# Substitutions in a helical minibinder against a Stenotrophomonas DUF3450 protein

The starting design was a 79-residue, three-helix minibinder with no well-defined position on its target, a DUF3450 domain-containing protein from Stenotrophomonas (possibly just one domain of it). All structures were computed rather than measured, so every binding effect is a prediction.

Target: MRALFPALLVGVSLMGCARQHESEAMDIASSAHEAAAKANRALDDGVASGTTMGNEIEELQNRLDAVEQENRQLRADVDELEHEVRSLKIQSY

Starting design: MSAEEILEELEEAAEEFKELPENASIEELLAINRKLIRLAKELVKRGDPAAIDEIAEYIEIIYEGSEAIAELLARERRR

Computed backbone of the complex, before any changes:
Amino acid sequence: MRALFPALLVGVSLMGCARQHESEAMDIASSAHEAAAKANRALDDGVASGTTMGNEIEELQNRLDAVEQENRQLRADVDELEHEVRSLKIQSY
Amino acid sequence: MSAEEILEELEEAAEEFKELPENASIEELLAINRKLIRLAKELVKRGDPAAIDEIAEYIEIIYEGSEAIAELLARERRR
Repeated sequence: MRALFPALLVGVSLMGCARQHESEAMDIASSAHEAAAKANRALDDGVASGTTMGNEIEELQNRLDAVEQENRQLRADVDELEHEVRSLKIQSY
Repeated sequence: MSAEEILEELEEAAEEFKELPENASIEELLAINRKLIRLAKELVKRGDPAAIDEIAEYIEIIYEGSEAIAELLARERRR
């Protein structure tokens, strides 16, 4: 079993409900987690407060896309590494 | 850096990966994966046959990290 199921939402959490401007969060993950849970419920209800919530949803989606793109690039890098390692092992024969 | 020094740093980074708490962030996983990939690339550049045999284990760890990140992204999108 992997212990890699963190409450990852800390990295995409919104501090404070509909406001994007938060101070530096030295608070514990539980405080950030609670704020994110509240914001996520509002977002899931389909724009509970109009354009402000629509902008927050779009921003979150853009951030998730950027992380996915970086992860794809890392995957491509390791695929290239595996290829090179295999080639070097063949030379060893 | 010598191949032995690179291998020591790879071991340390792999240990950091294994020690990540269950609530580690996507950013923490990305940072460790970047480090592992950079070190593995340096090791391949050295071309030491013995070190190359050891790289496969670290490549597997990098794939595990990448899959964990993809799974966490998928969960975020389902919410």

Each mutant was built on and compared with the template, the best design up to that point. Substituted residues belong to the binder.

## p.Asn23Gly

Asn23, in a loop, had no reliable contacts. What glycine did, basically, was leave predicted binding as it was. The pose remained uncertain, and the substitution was dropped.

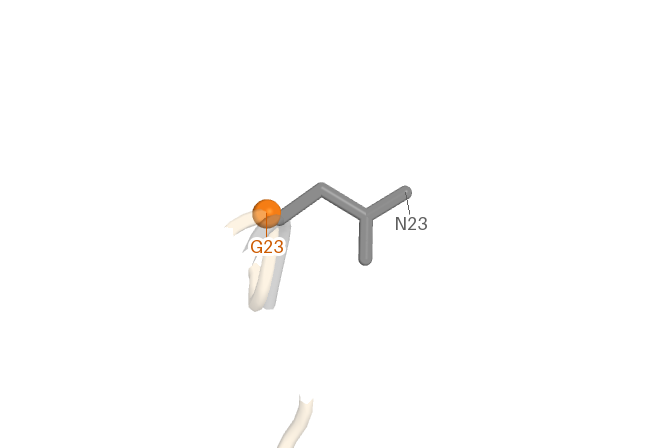
Close-up of p.Asn23Gly (old side chain gray, new orange), with no target residue (otherwise blue) near enough to draw. Each close-up shows one of several predicted models, with close polar atoms joined by dashes; the description keeps to bonds found in a majority of the models.

## p.Val44Ala/p.Leu73Ile

Neither Val44 (helix 2) nor Leu73 (helix 3) had an assignable partner. After both substitutions, the binder showed a predicted gain in affinity and became the template. A defined pose emerged, with Ala44 grazing target Leu81 and Leu88, and Ile73 against target Val67 and Glu68. Either change may have helped the helices fit together.

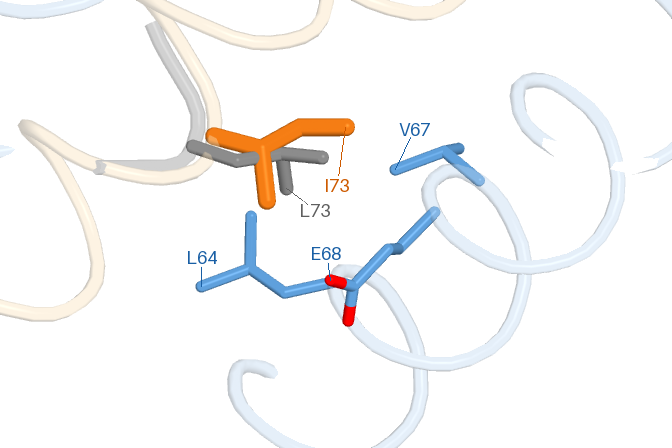
p.Leu73Ile with target Leu64, Val67 and Glu68.

## p.Phe17Leu

Phe17, in helix 1, rested on target Ile28. What this mutant did to modeled binding was essentially nothing, and it was set aside. The pose shifted, bringing Leu17 to target Ala32; contacts gained near target Ile28 may have offset those lost at Val67 and Asp77.

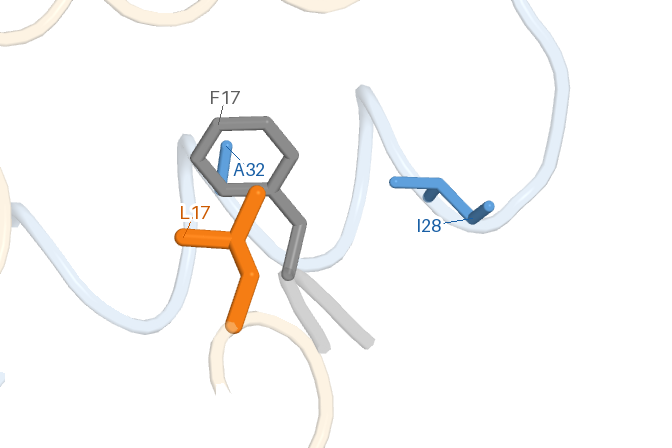
p.Phe17Leu with target Ile28 and Ala32.

## p.Glu22Pro/p.Asp53Gly

Glu22 (loop) and Asp53 (helix 3) formed salt bridges with target Lys38 and Lys89, respectively. The pair seemed to diminish predicted affinity and was discarded. The pose became uncertain, perhaps because both charges vanished or glycine destabilized the helix.

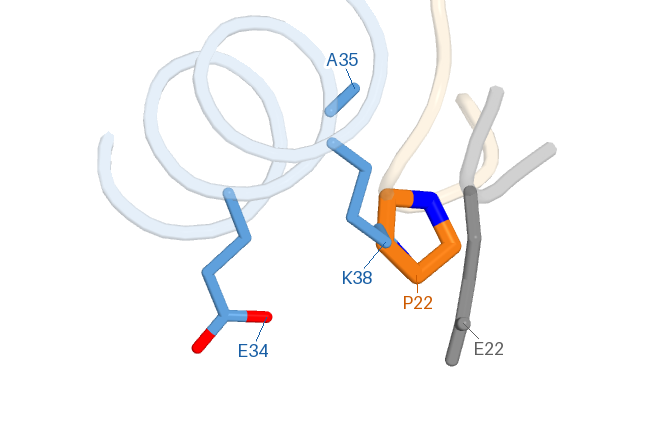
p.Glu22Pro with target Glu34, Ala35 and Lys38.

## p.Glu11Asp/p.Ile73Phe

Glu11 (helix 1) touched target Leu4, while Ile73 met target Val67 and Glu68. The modeling suggested that this mutant loosened binding greatly, so the template stayed. No reliable pose remained. Phenylalanine may have been too bulky, though aspartate also favors helices less than glutamate.

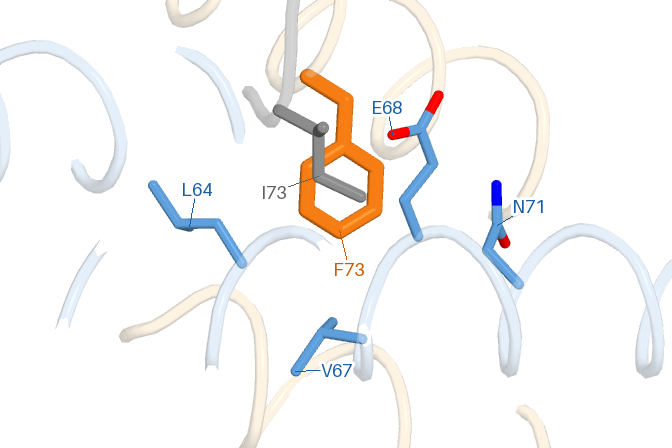
p.Ile73Phe with target Leu64, Val67, Glu68 and Asn71.

## p.Leu30Phe/p.Glu64Gln

Leu30 (helix 2) nestled against target Val67, Glu70 and Asn71; Glu64 (helix 3) had no lasting partner. What the pair did was reduce predicted binding, and it was dropped. The binder no longer settled, possibly because the ring crowded the interface.

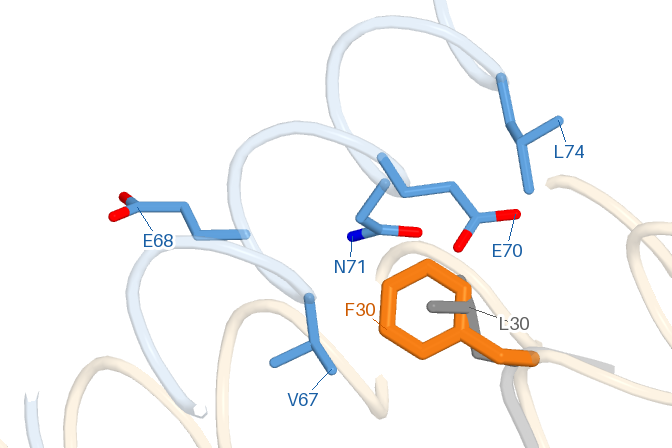
p.Leu30Phe with target Val67, Glu70, Asn71 and Leu74.

## p.Leu30Tyr

Here Leu30, with those same three partners, changed alone. With tyrosine, the binder showed a predicted loss in affinity, and leucine stayed. The pose was again undefined, strengthening the inference that aromatic rings fit poorly here.

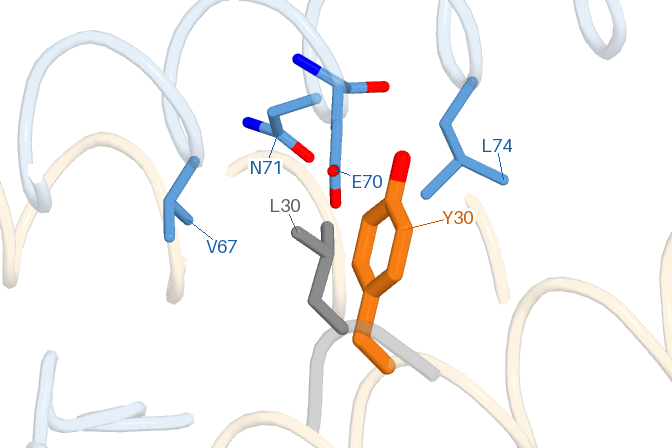
p.Leu30Tyr with target Val67, Glu70, Asn71 and Leu74.

## p.Asp53Gln/p.Leu72Phe

In helix 3, Asp53 paired with target Lys89 and Leu72 leaned on target Ala36. What this mutant did to computed binding was reduce it, and it was not kept. No dependable pose emerged; either the missing charge or the added bulk could explain that.

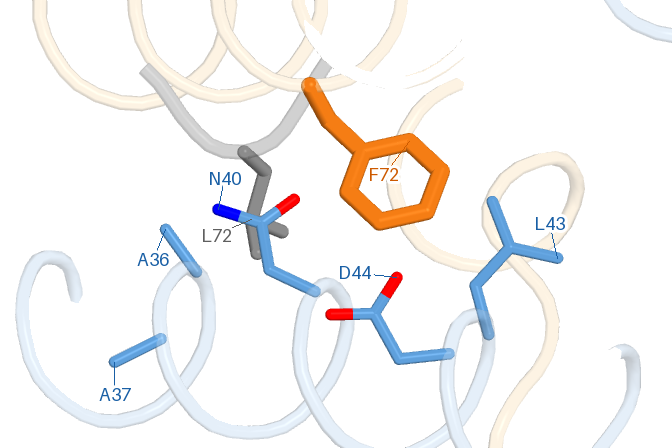
p.Leu72Phe with target Ala36, Ala37 and Asn40.

## p.Glu54Tyr

Glu54, in helix 3, only brushed target Met1 and Arg2. Tyrosine seemed to leave predicted affinity intact and was not adopted. In a shifted pose it reached target Phe5 and Leu14, but these contacts, away from the main helical site, apparently added little.

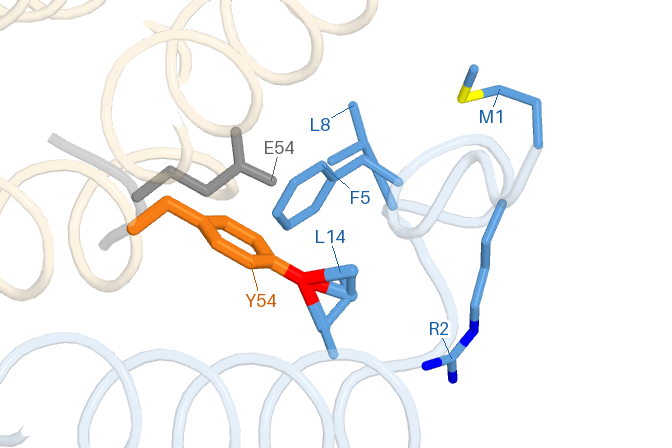
p.Glu54Tyr with target Met1, Arg2, Phe5 and Leu14.

## p.Ala24Lys/p.Glu27Trp

Ala24 (loop) skimmed target Ala35, while Glu27 (helix 2) touched target Val67 and formed a salt bridge with Arg63. The modeling suggested that the pair loosened binding, and it was discarded. The pose was lost, perhaps through the broken bridge or crowding by two larger side chains.

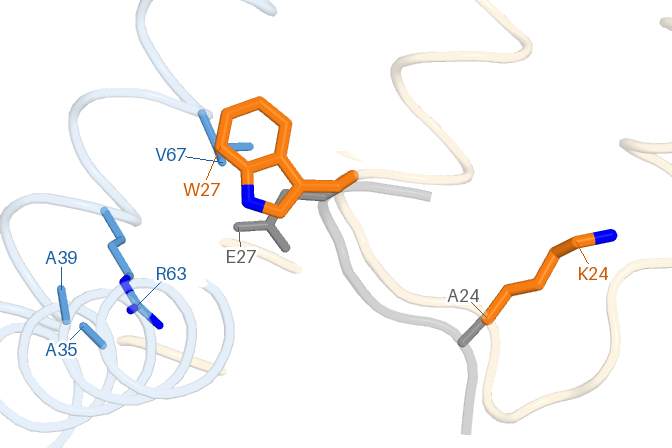
p.Ala24Lys/p.Glu27Trp with target Ala35, Ala39, Arg63 and Val67.

## p.Tyr63Gln/p.Leu72Ala

Tyr63 (helix 3) lay across target Arg75 and Val78 and hydrogen-bonded to Asp79; Leu72 met target Ala36. What these substitutions did was weaken predicted binding, so neither was kept. The pose became unreliable, plausibly because both removed packing surface.

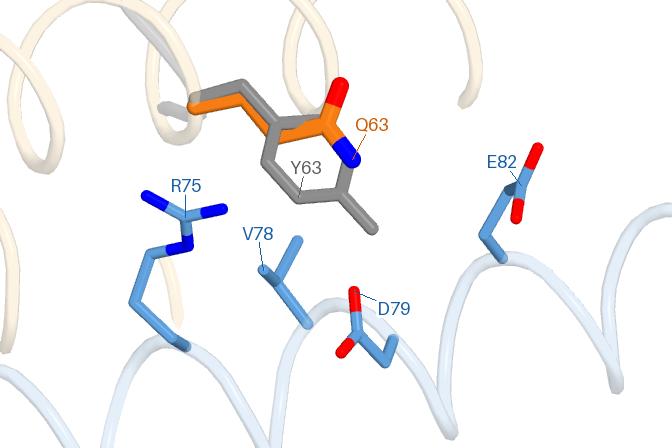
p.Tyr63Gln with target Arg75, Val78, Asp79 and Glu82.

## p.Ile69Thr

Ile69, in helix 3, pressed against target Asn71. With threonine, the binder showed a large predicted gain in affinity and became the template. Thr69 kept that partner, while a pose shift separated binder Glu27 from target Val67. The contacts do not explain the gain, though a smaller, still β-branched residue might fit better beside the polar amide.

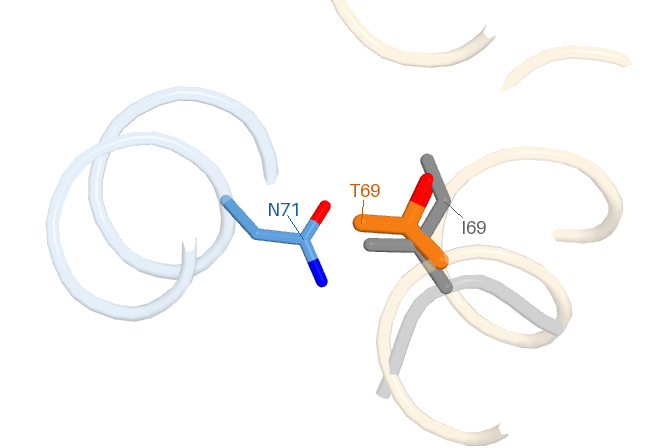
p.Ile69Thr with target Asn71.

## p.Thr69Asn/p.Glu76Val

Thr69 touched target Asn71, and Glu76, farther along helix 3, touched target Leu64. What this mutant did to predicted binding was reduce it sharply, and the template stayed. No clear pose survived. Both replacements are weak helix formers, and asparagine lacks threonine's methyl group, but their effects could not be separated.

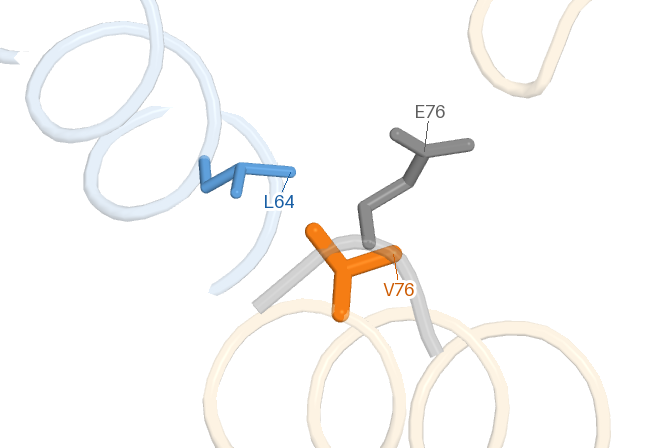
p.Glu76Val with target Leu64.

## p.Ser66Leu

Ser66, in helix 3, hydrogen-bonded to target Asn71 through both backbone and side chain. Leucine seemed to enhance predicted affinity and was carried forward. It kept the backbone bond and reached target Leu74, Arg75 and Val78. As the pose shifted, binder Ile37 replaced Ile59 against target Val78. Burying more nonpolar surface probably outweighed the lost hydroxyl.

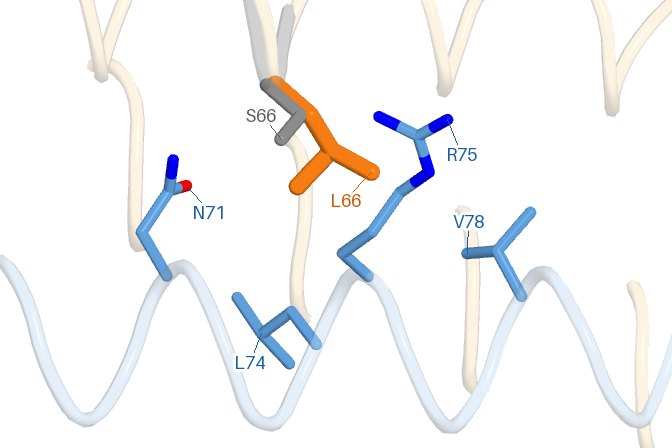
p.Ser66Leu with target Asn71, Leu74, Arg75 and Val78.

## p.Ala40Phe

Ala40, in helix 2, made slight contact with target Leu81. The modeled complex suggested that phenylalanine loosened binding greatly, so alanine stayed. The ring reached target Leu81 and Val85, but the pose moved and binder Ile59 lost both. It probably wedged apart surfaces that already fitted.

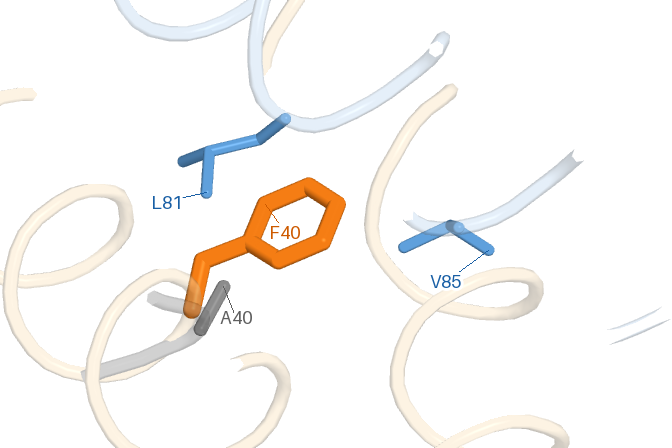
p.Ala40Phe with target Leu81 and Val85.

## p.Tyr63Leu/p.Leu66Pro

Tyr63 and Leu66 both covered target Arg75 and Val78, with hydrogen bonds to target Asp79 and Asn71, respectively. What the pair did was cut predicted binding steeply, and it was dropped. The pose was undefined. Proline likely disrupted helix 3, while leucine at 63 could not supply tyrosine's hydrogen bond.

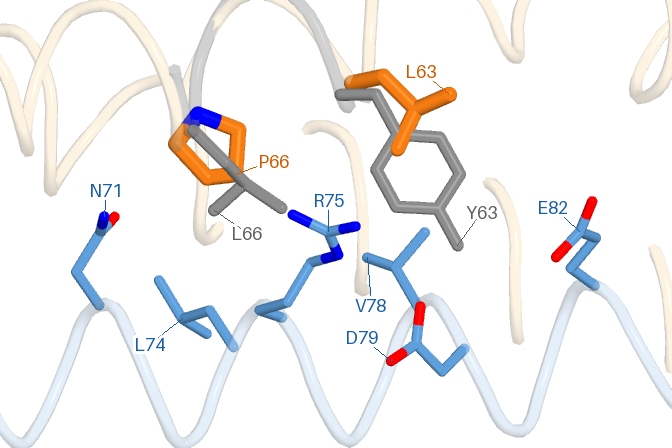
p.Tyr63Leu/p.Leu66Pro with target Asn71, Leu74, Arg75, Val78 and Asp79.

## p.Lys18Arg/p.Ala56Glu

Neither Lys18 (helix 1) nor Ala56 (helix 3) touched the target steadily. After both substitutions, the binder showed a predicted gain in affinity and became the template. Arg18 still lacked a partner, while Glu56 took over the salt bridge to target Lys89 from Asp53. The shifted pose brought binder Pro49 onto target Ser92 and drew Ile59 off target Val85. A better-placed charge is a plausible cause, though Glu56 was never tried alone.

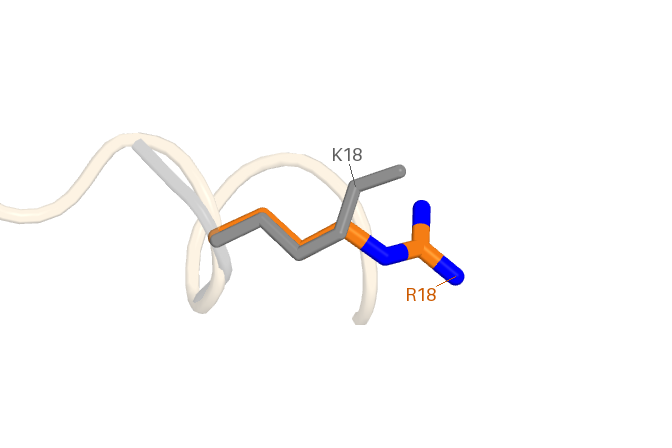
p.Lys18Arg, with no target residue near enough to draw.

## p.Ile26Pro/p.Leu30Val

In helix 2, Ile26 touched target Val67, and Leu30 touched target Val67, Glu70 and Asn71. What this mutant did to predicted binding was essentially nothing, and the template stayed. Both positions kept their partners, while a pose shift traded contacts elsewhere. Valine presumably fitted where rings had not, and proline is often tolerated near a helix's start.

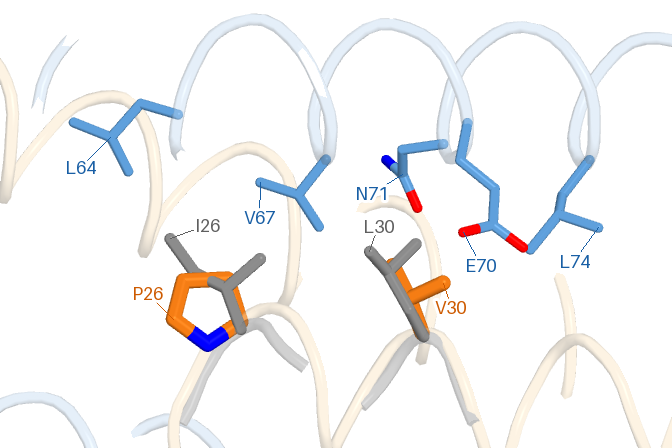
p.Ile26Pro/p.Leu30Val with target Leu64, Val67, Glu70, Asn71 and Leu74.

## What this target wants from a binder

The best design carried p.Lys18Arg/p.Val44Ala/p.Ala56Glu/p.Ser66Leu/p.Thr69's parent change, p.Ile69Thr, and p.Leu73Ile. It had a well-defined interface and was predicted to bind far better than the start.

Final design: MSAEEILEELEEAAEEFRELPENASIEELLAINRKLIRLAKELAKRGDPAAIDEIEEYIEIIYEGLEATAELIARERRR

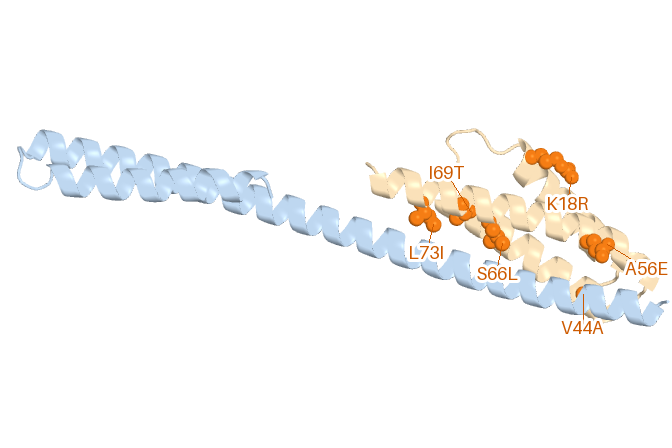
The final complex, with the target pale blue, the binder pale orange and substituted side chains as orange spheres.

The predictions favored binder helices 2 and 3 lying along the target's helical stretch from Leu64 to Ser92. Aliphatic side chains covered its nonpolar stripe: binder Ile26, Leu30 and Ile73 at target Val67; Ile37, Ile62 and Leu66 around target Leu74 and Val78; and Ile59, Ile55 and Ile52 at target Leu81, Val85 and Leu88.

Polar residues lined that stripe. Threonine at 69 was favored beside target Asn71, and binder Tyr63 hydrogen-bonded to target Asp79 and Glu82. Salt bridges joined binder Arg34 to target Glu70, Lys41 to Asp77, Glu56 to Lys89, and Arg77 to Asp65 and Glu68, although many of these contacts were never probed by substitution.

The models argued most directly against aromatic bulk at binder positions 30 and 40. On the weaker evidence of double mutants, they also disfavored a ring at 73, proline at 66, replacing Tyr63 and removing the acidic partner of target Lys89.